Scientist: The target is an NADPH-dependent FMN reductase-like domain-containing protein from Burkholderiales, with the sequence: MTRIVALSGSLSRPSRTRALVTAIAERIADGRPAGTDARIDIVDIAELASSLAGVTSFERLPAPVAAAQDLLTQADVVVLGSPVYKGSYSGLFKHFIDLLDPTRLRGKVAVLAATGGSDRHALVLEHQWRPLASFLELHTVPAGVYVRDSEFEQYQLAADRVASQARIELAAAQARALLGWPLVSATTVALAA

The starting minibinder is: SLEIIIRMYIDEARRVVRMIEESDDEDLRRELIEYLISLLRSFIKYLYWYIERERERGRGRRR

Co-folded model of the target and the binder:
């Protein structure tokens, strides 16, 4: 059983960020080897916000927060997503991470994802999420995924957004490679270079 | 395999280099260089992890 956990740091319901991290998780799972089961769980900060916002101690966490941490601890792959808020991930995204024992994520495969309102924010995840993932000792795939808010229609990434869809597939393929899954077409990957 | 993972990092680094070459905005260019640096650090970290994992696997197989 391969466990994929997608974290969405959005405070909104519905959420473009949630849709993005879900799509990435699904693309990872879709390339699983025959006979391999995969499970996707979503940790949604918007759903946790009332339990999470008032936490001031690392001990005796509220049950929903502790359960969400347990999902991440058991994951083989984490998709770490947040909208860009004020030049970084959301405050509650970071608060949730701050409450986690950093050693529990060590060595897991990670995909970094962000949504935002401007092309100027495309590199915020590289300057903010990637150093955090490095500190947590995650094995982060090289391809970060940034999708502009305007590329979503009714909170779903439109299928005709070819570049963003290809970027999602690239990141998912890199995650599958770090998991040690056989490539669907190793020759195709080599030839695409 | 290790070769595929090395290629993944190199391919992304080459993509970032092309973006730097095509950039005529000094602020964007600086941000892309910082991204390239961050990417290369992640790559080196993965290689160190790989070597240590190989040593651990060698010892573990005798048990």
């Amino acid at each position: 059983m391969t466990r994929i956990v997608a974290l969405s740091g959005s405070l909104s319901r519905p959420s473009r960020t949630r849709a993005l991290v879900t799509a990435i998780a699904e693309r990872i799972a879709d390339g699983r080897p025959a006979g391999t089961d995969a499970r996707i769980d979503i940790v949604d900060i918007a759903e946790l916000a009332s339990s999470l916002a008032g936490v001031t101690s690392f001990e005796r966490l509220p049950a929903p927060v502790a359960a969400a941490q347990d999902l991440l601890t058991q994951a083989d792959v984490v998709v770490l997503g947040s909208p860009v808020y004020k030049g970084s991930y959301s405050g509650l995204f970071k608060h949730f991470i701050d409450l986690l024992d950093p050693t529990r994520l060590r060595g897991k495969v990670a995909v970094l994802a962000a949504t935002g309102g401007s092309d100027r924010h495309a590199l915020v995840l590289e300057h903010q999420w990637r150093p955090l993932a490095s500190f947590l000792e995650l094995h982060t795939v090289p391809a970060g995924v940034y999708v502009r808010d305007s590329e979503f229609e009714q909170y779903q990434l439109a299928a005709d957004r070819v570049a963003s869809q290809a970027r999602i597939e690239l990141a998912a393929a890199q995650a599958r490679a770090l998991l040690g899954w056989p490539l669907v077409s190793a020759t195709t990957v080599a030839l695409a270079a | 395999s290790l070769e595929i993972i090395i290629r993944m990092y190199i391919d992304e680094a080459r993509r970032v280099v092309r973006m730097i070459e095509e950039s005529d905005d000094e602020d964007l260019r600086r941000e892309l260089i910082e991204y390239l640096i961050s990417l290369l650090r992640s790559f080196i970290k993965y290689l160190y992890w790989y070597i240590e994992r190989e040593r651990e696997r060698g010892r573990g197989r005798r048990r």

Colleague: Every structure and every effect on binding here is computed, not measured.

Scientist: How would Glu12 to Phe, in the binder's first helix, change the interaction with the target?

Colleague: It is predicted to weaken it greatly. Glu12 packs against the target's Pro142 and forms a salt bridge with its Arg167. With Phe, no reliable bound arrangement emerges, perhaps because a bulky, uncharged ring replaces the arginine's partner.

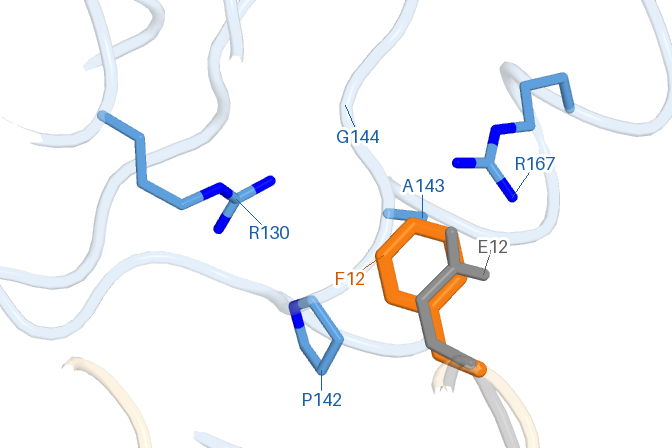
Glu12 to Phe, overlaid on the earlier design's pose near Pro142 and Arg167, with the old side chain gray, the new one orange and target residues blue. Throughout, dashed lines are the polar contacts of just the one model drawn; only those that persist from model to model count as bonds in the text.

Scientist: Is predicted binding better after Met8 to Gln, in the same helix?

Colleague: No, it's far worse. Met8 rests against the target's Pro142 and Gln174, whereas the Gln variant cannot be placed with confidence. The side chains are similar in length, so this spot probably needs methionine's hydrophobic character.

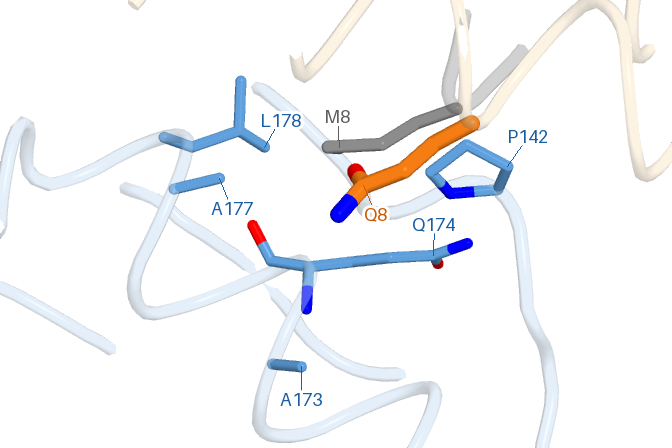
Met8 to Gln, overlaid on the earlier design's pose near target Pro142, Gln174 and Ala177.

Scientist: Would you call Lys45 to Gln, in the second helix, beneficial, detrimental or neutral?

Colleague: Beneficial, by the prediction. Lys45 hydrogen-bonds to the backbone of the target's Ser134. Gln keeps that bond, reaches the serine's side chain too and packs against it, although the binder's Trp49 loses its hydrogen bond to target His139. An amide can both donate and accept hydrogen bonds, which may suit serine better. This variant becomes the working design.

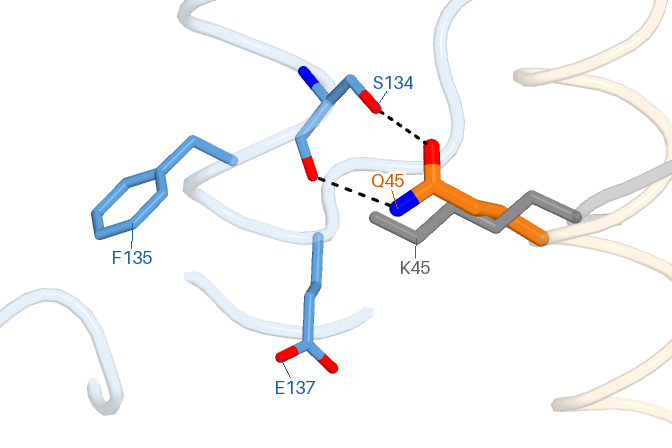
Lys45 to Gln beside target Ser134, Phe135 and Glu137.

Scientist: What would Asp11 to Asn, in the first helix, do to the interaction?

Colleague: It likely wouldn't change it, going by the model. Asp11 only grazes the target's Leu191, while Asn hydrogen-bonds to that residue's backbone. This lies near the end of the target chain, where a bond may be worth little. Asp11 stays.

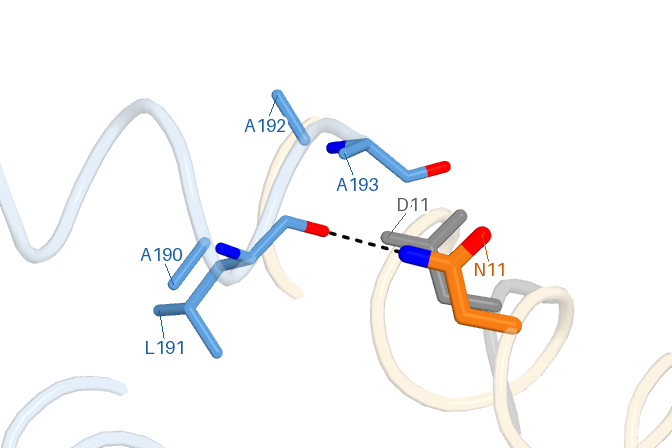
Asp11 to Asn near target Leu191 and Ala192.

Scientist: Does Tyr35 to Lys, in the second helix, improve binding?

Colleague: No, it's predicted to be much worse. Tyr35 lies against the target's Leu123 and Glu126, and with Lys the modelled complex becomes uncertain. Lysine might seem a match for Glu126, but the target's Arg130 and Arg167 are also nearby and may repel it. The mutation is dropped.

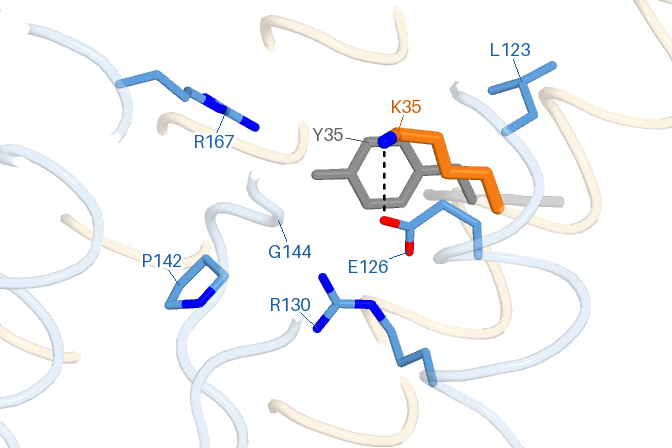
Tyr35 to Lys among target Leu123, Glu126, Arg130 and Arg167.

Scientist: Which label fits Ser38 to Asn, a turn further along: beneficial, detrimental or neutral?

Colleague: Strongly beneficial in the prediction. Ser38 just leans on the target's Arg130. Asn retains that contact, adds packing on Pro131 and hydrogen-bonds to the backbone of Glu126, while the binder's Glu34 gains contact with target His127. The longer amide seems to reach a backbone partner that serine cannot. Asn38 joins Gln45 in the working design.

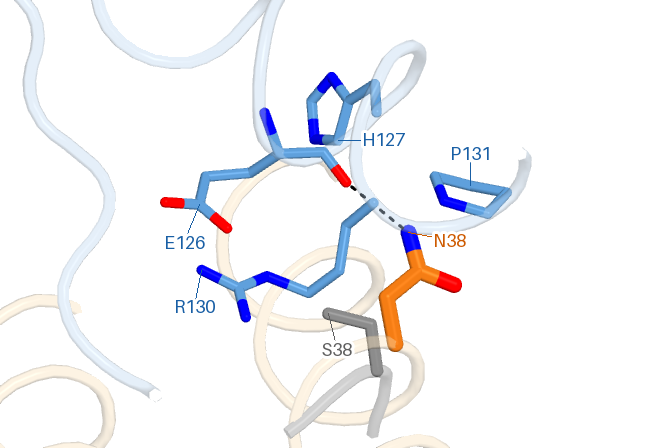
Ser38 to Asn against target Glu126, Arg130 and Pro131.

Scientist: How would Arg15 to Lys, in the first helix, affect the interaction?

Colleague: Little change is expected. Arg15 sits close to the target's Arg167, and Lys leaves the same pairing of positive charges in place. The working design keeps Arg15.

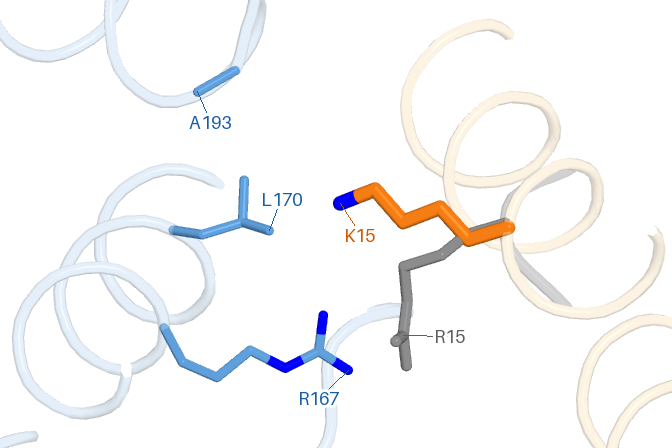
Arg15 to Lys near target Arg167 and Leu170.

Scientist: Is binding better after Asp11 to Ser?

Colleague: Not better; it's predicted to be about the same. In the working design Asp11 only brushes the target's Ala192, and Ser makes no lasting contact. With Asn also neutral, this position appears to contribute little, and it remains Asp.

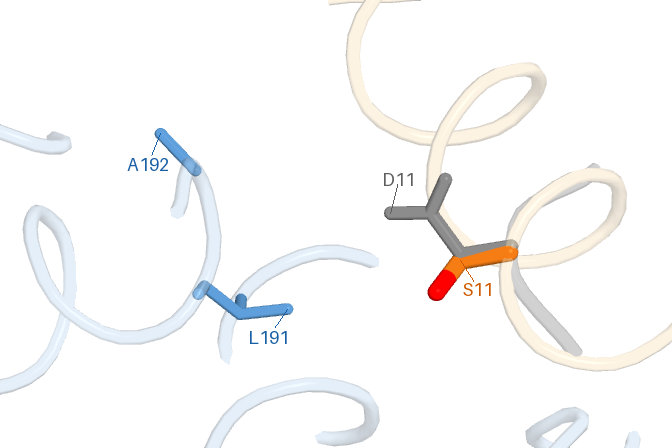
Asp11 to Ser near target Leu191 and Ala192.

Scientist: Beneficial, detrimental or neutral: Asn38 to Trp?

Colleague: Predicted to be severely detrimental. Trp spreads over the target's Arg130, Pro131 and Ser134 but gives up the hydrogen bond to Glu126's backbone. The binder's Tyr35 also loses contact with target Leu123 and gains a bond to the backbone of Pro142. Serine lacks the Glu126 bond as well, so that bond may matter more than added surface. Asn38 stays.

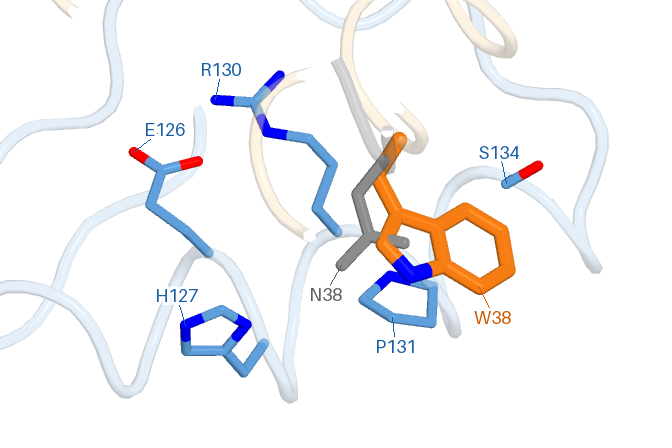
Asn38 to Trp beside target Glu126, Arg130, Pro131 and Ser134.

Scientist: How would Tyr35 to Ala change the interaction?

Colleague: It would strengthen it, according to the model. Ala still touches the target's Glu126 but no longer reaches Leu123, and the binder's Asn38 stops packing on target Arg130. Those losses don't explain the gain. Possibly a small, neutral side chain lets the helix settle more comfortably, without lysine's length and charge. Ala35 enters the working design.

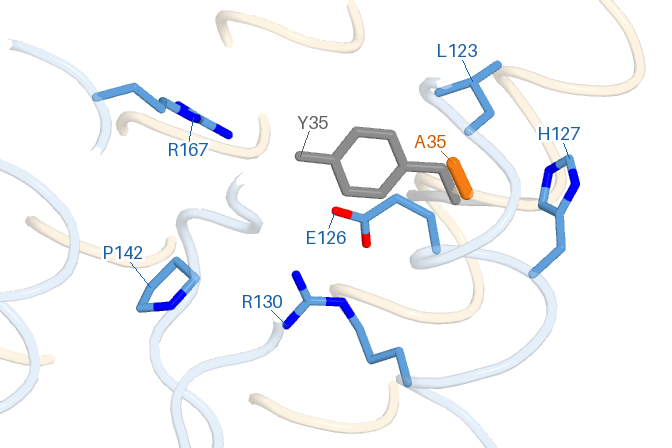
Tyr35 to Ala near target Leu123, Glu126 and Arg130.

Scientist: Does the binder do better with Glu12 to Gln?

Colleague: No, predicted binding is worse. Gln preserves the packing on the target's Pro142 but loses the salt bridge to Arg167. Its shape is nearly glutamate's, so this points to the negative charge, which Phe also lacks. Glu12 is retained.

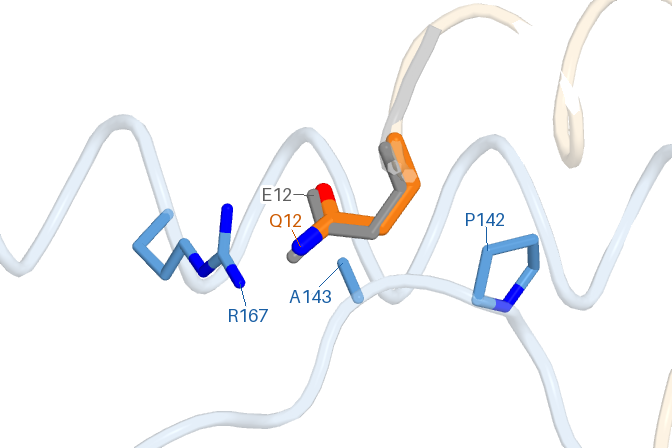
Glu12 to Gln beside target Pro142 and Arg167.

Scientist: What's the label for Glu31 to Leu, in the second helix: beneficial, detrimental or neutral?

Colleague: Neutral, as modelled. Both residues pack on the target's His127 and hydrogen-bond to it through their own backbone, which needs no particular side chain. The binder's Ser42 loses its bond to target Ser134, with no clear overall cost. Glu31 stays.

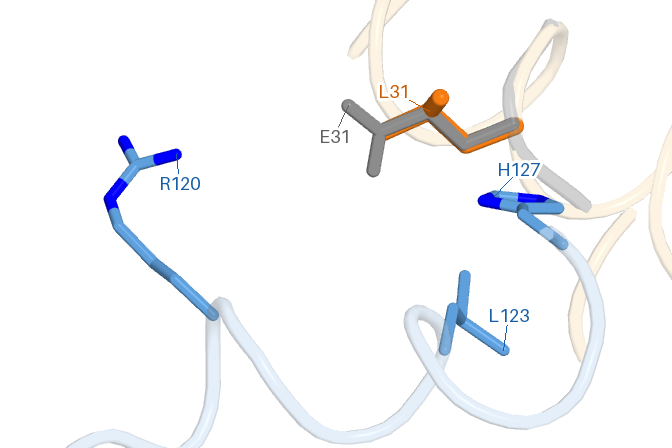
Glu31 to Leu near target Leu123 and His127.

Scientist: What would Leu32 to Pro, next door, do to the interaction?

Colleague: It is expected to weaken it. Pro touches the target's Leu123 just as Leu does, and the binder's Arg15 and Met19 even gain packing on target Arg167 and Leu123, respectively. The contacts don't account for the decline, but proline lacks a backbone NH and may distort the helix. Leu32 is kept.

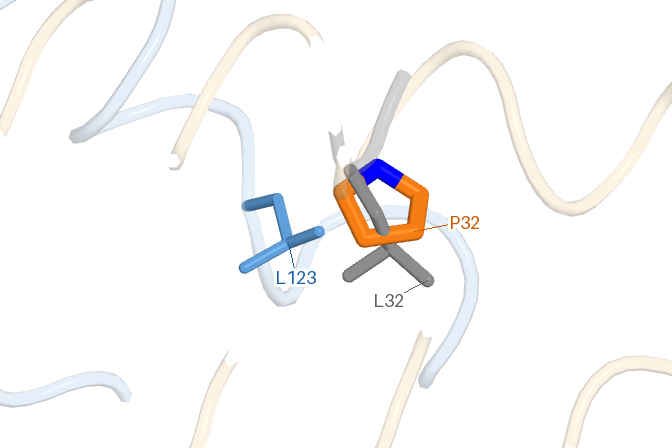
Leu32 to Pro against target Leu123.

Scientist: Is binding better after Glu31 to Met, or not?

Colleague: Not better; essentially unchanged in the prediction. Met keeps the backbone bond and packing with the target's His127 and extends to Leu123, while the binder's Ser42 again loses its bond to target Ser134. As with Leu, a hydrophobic side chain brings no net benefit, so Glu31 remains.

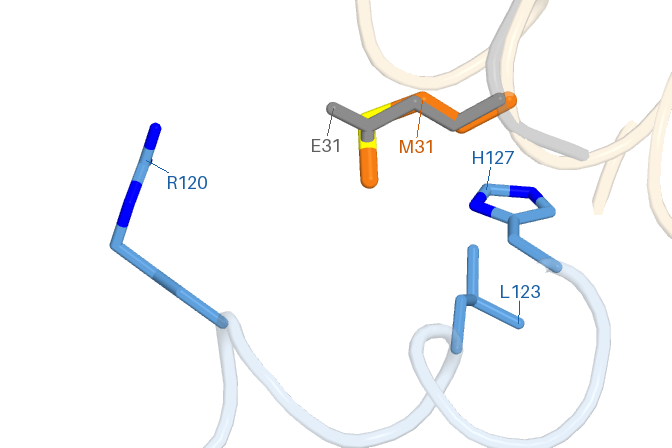
Glu31 to Met near target Leu123 and His127.

Scientist: Would Asn38 to Asp be beneficial, detrimental or neutral?

Colleague: Detrimental, the model predicts. Asn bonds to the backbone of the target's Glu126 and packs on Pro131, whereas Asp only skims these residues, His127 and Arg130. The binder's Glu31 also stops packing on His127. Asp has no side-chain hydrogen to donate to a backbone carbonyl, which would fit the poorer showing of Ser and Trp, neither of which makes that bond. Asn38 stays.

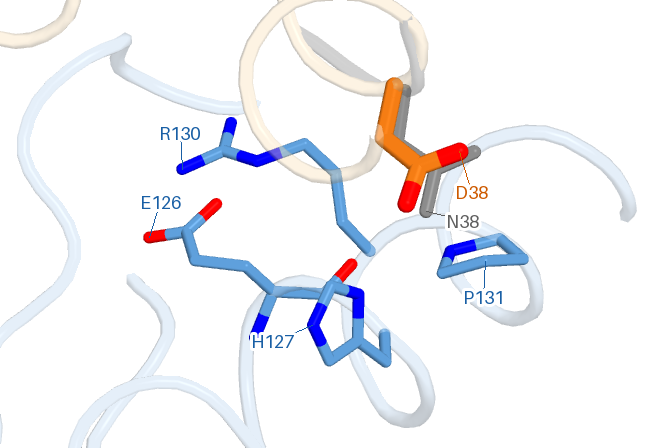
Asn38 to Asp beside target Glu126, His127, Arg130 and Pro131.

Scientist: Which design comes out best overall?

Colleague: The one combining Lys45 to Gln, Ser38 to Asn and Tyr35 to Ala. It has a confidently modelled interface and is predicted to bind far better than the start: SLEIIIRMYIDEARRVVRMIEESDDEDLRRELIEALINLLRSFIQYLYWYIERERERGRGRRR

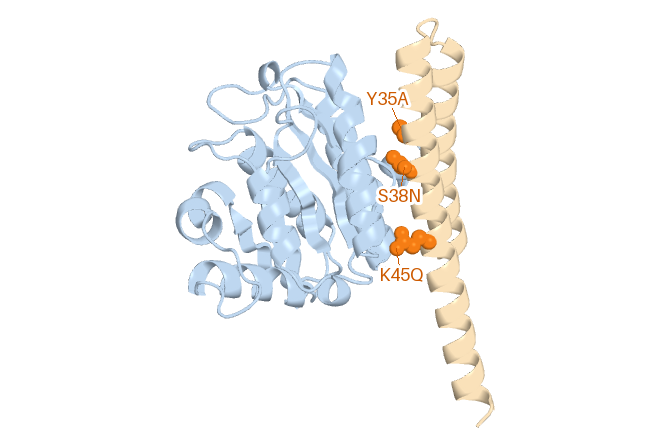
The final complex, with the target pale blue, the binder pale orange and the side chains that differ from the start as orange spheres.

Scientist: So what does this target want from a binder?

Colleague: On the binder's first helix, the predictions favor hydrophobic Met8 against the target's Pro142 and Gln174, and negatively charged Glu12 facing Arg167. On the second, they favor small, neutral Ala35 by the target's Glu126, Asn38 bonding to that residue's backbone, and Gln45 engaging Ser134. The binder's Ile4, Ile5, Tyr9, Leu39, Tyr46 and Trp49 supply further packing in the model, though their importance is untested, and positions 11, 15 and 31 tolerate the substitutions tried. The predictions argue against a polar amide at 8, losing the charge at 12, proline at 32, lysine at 35, and a bulky or acidic side chain at 38.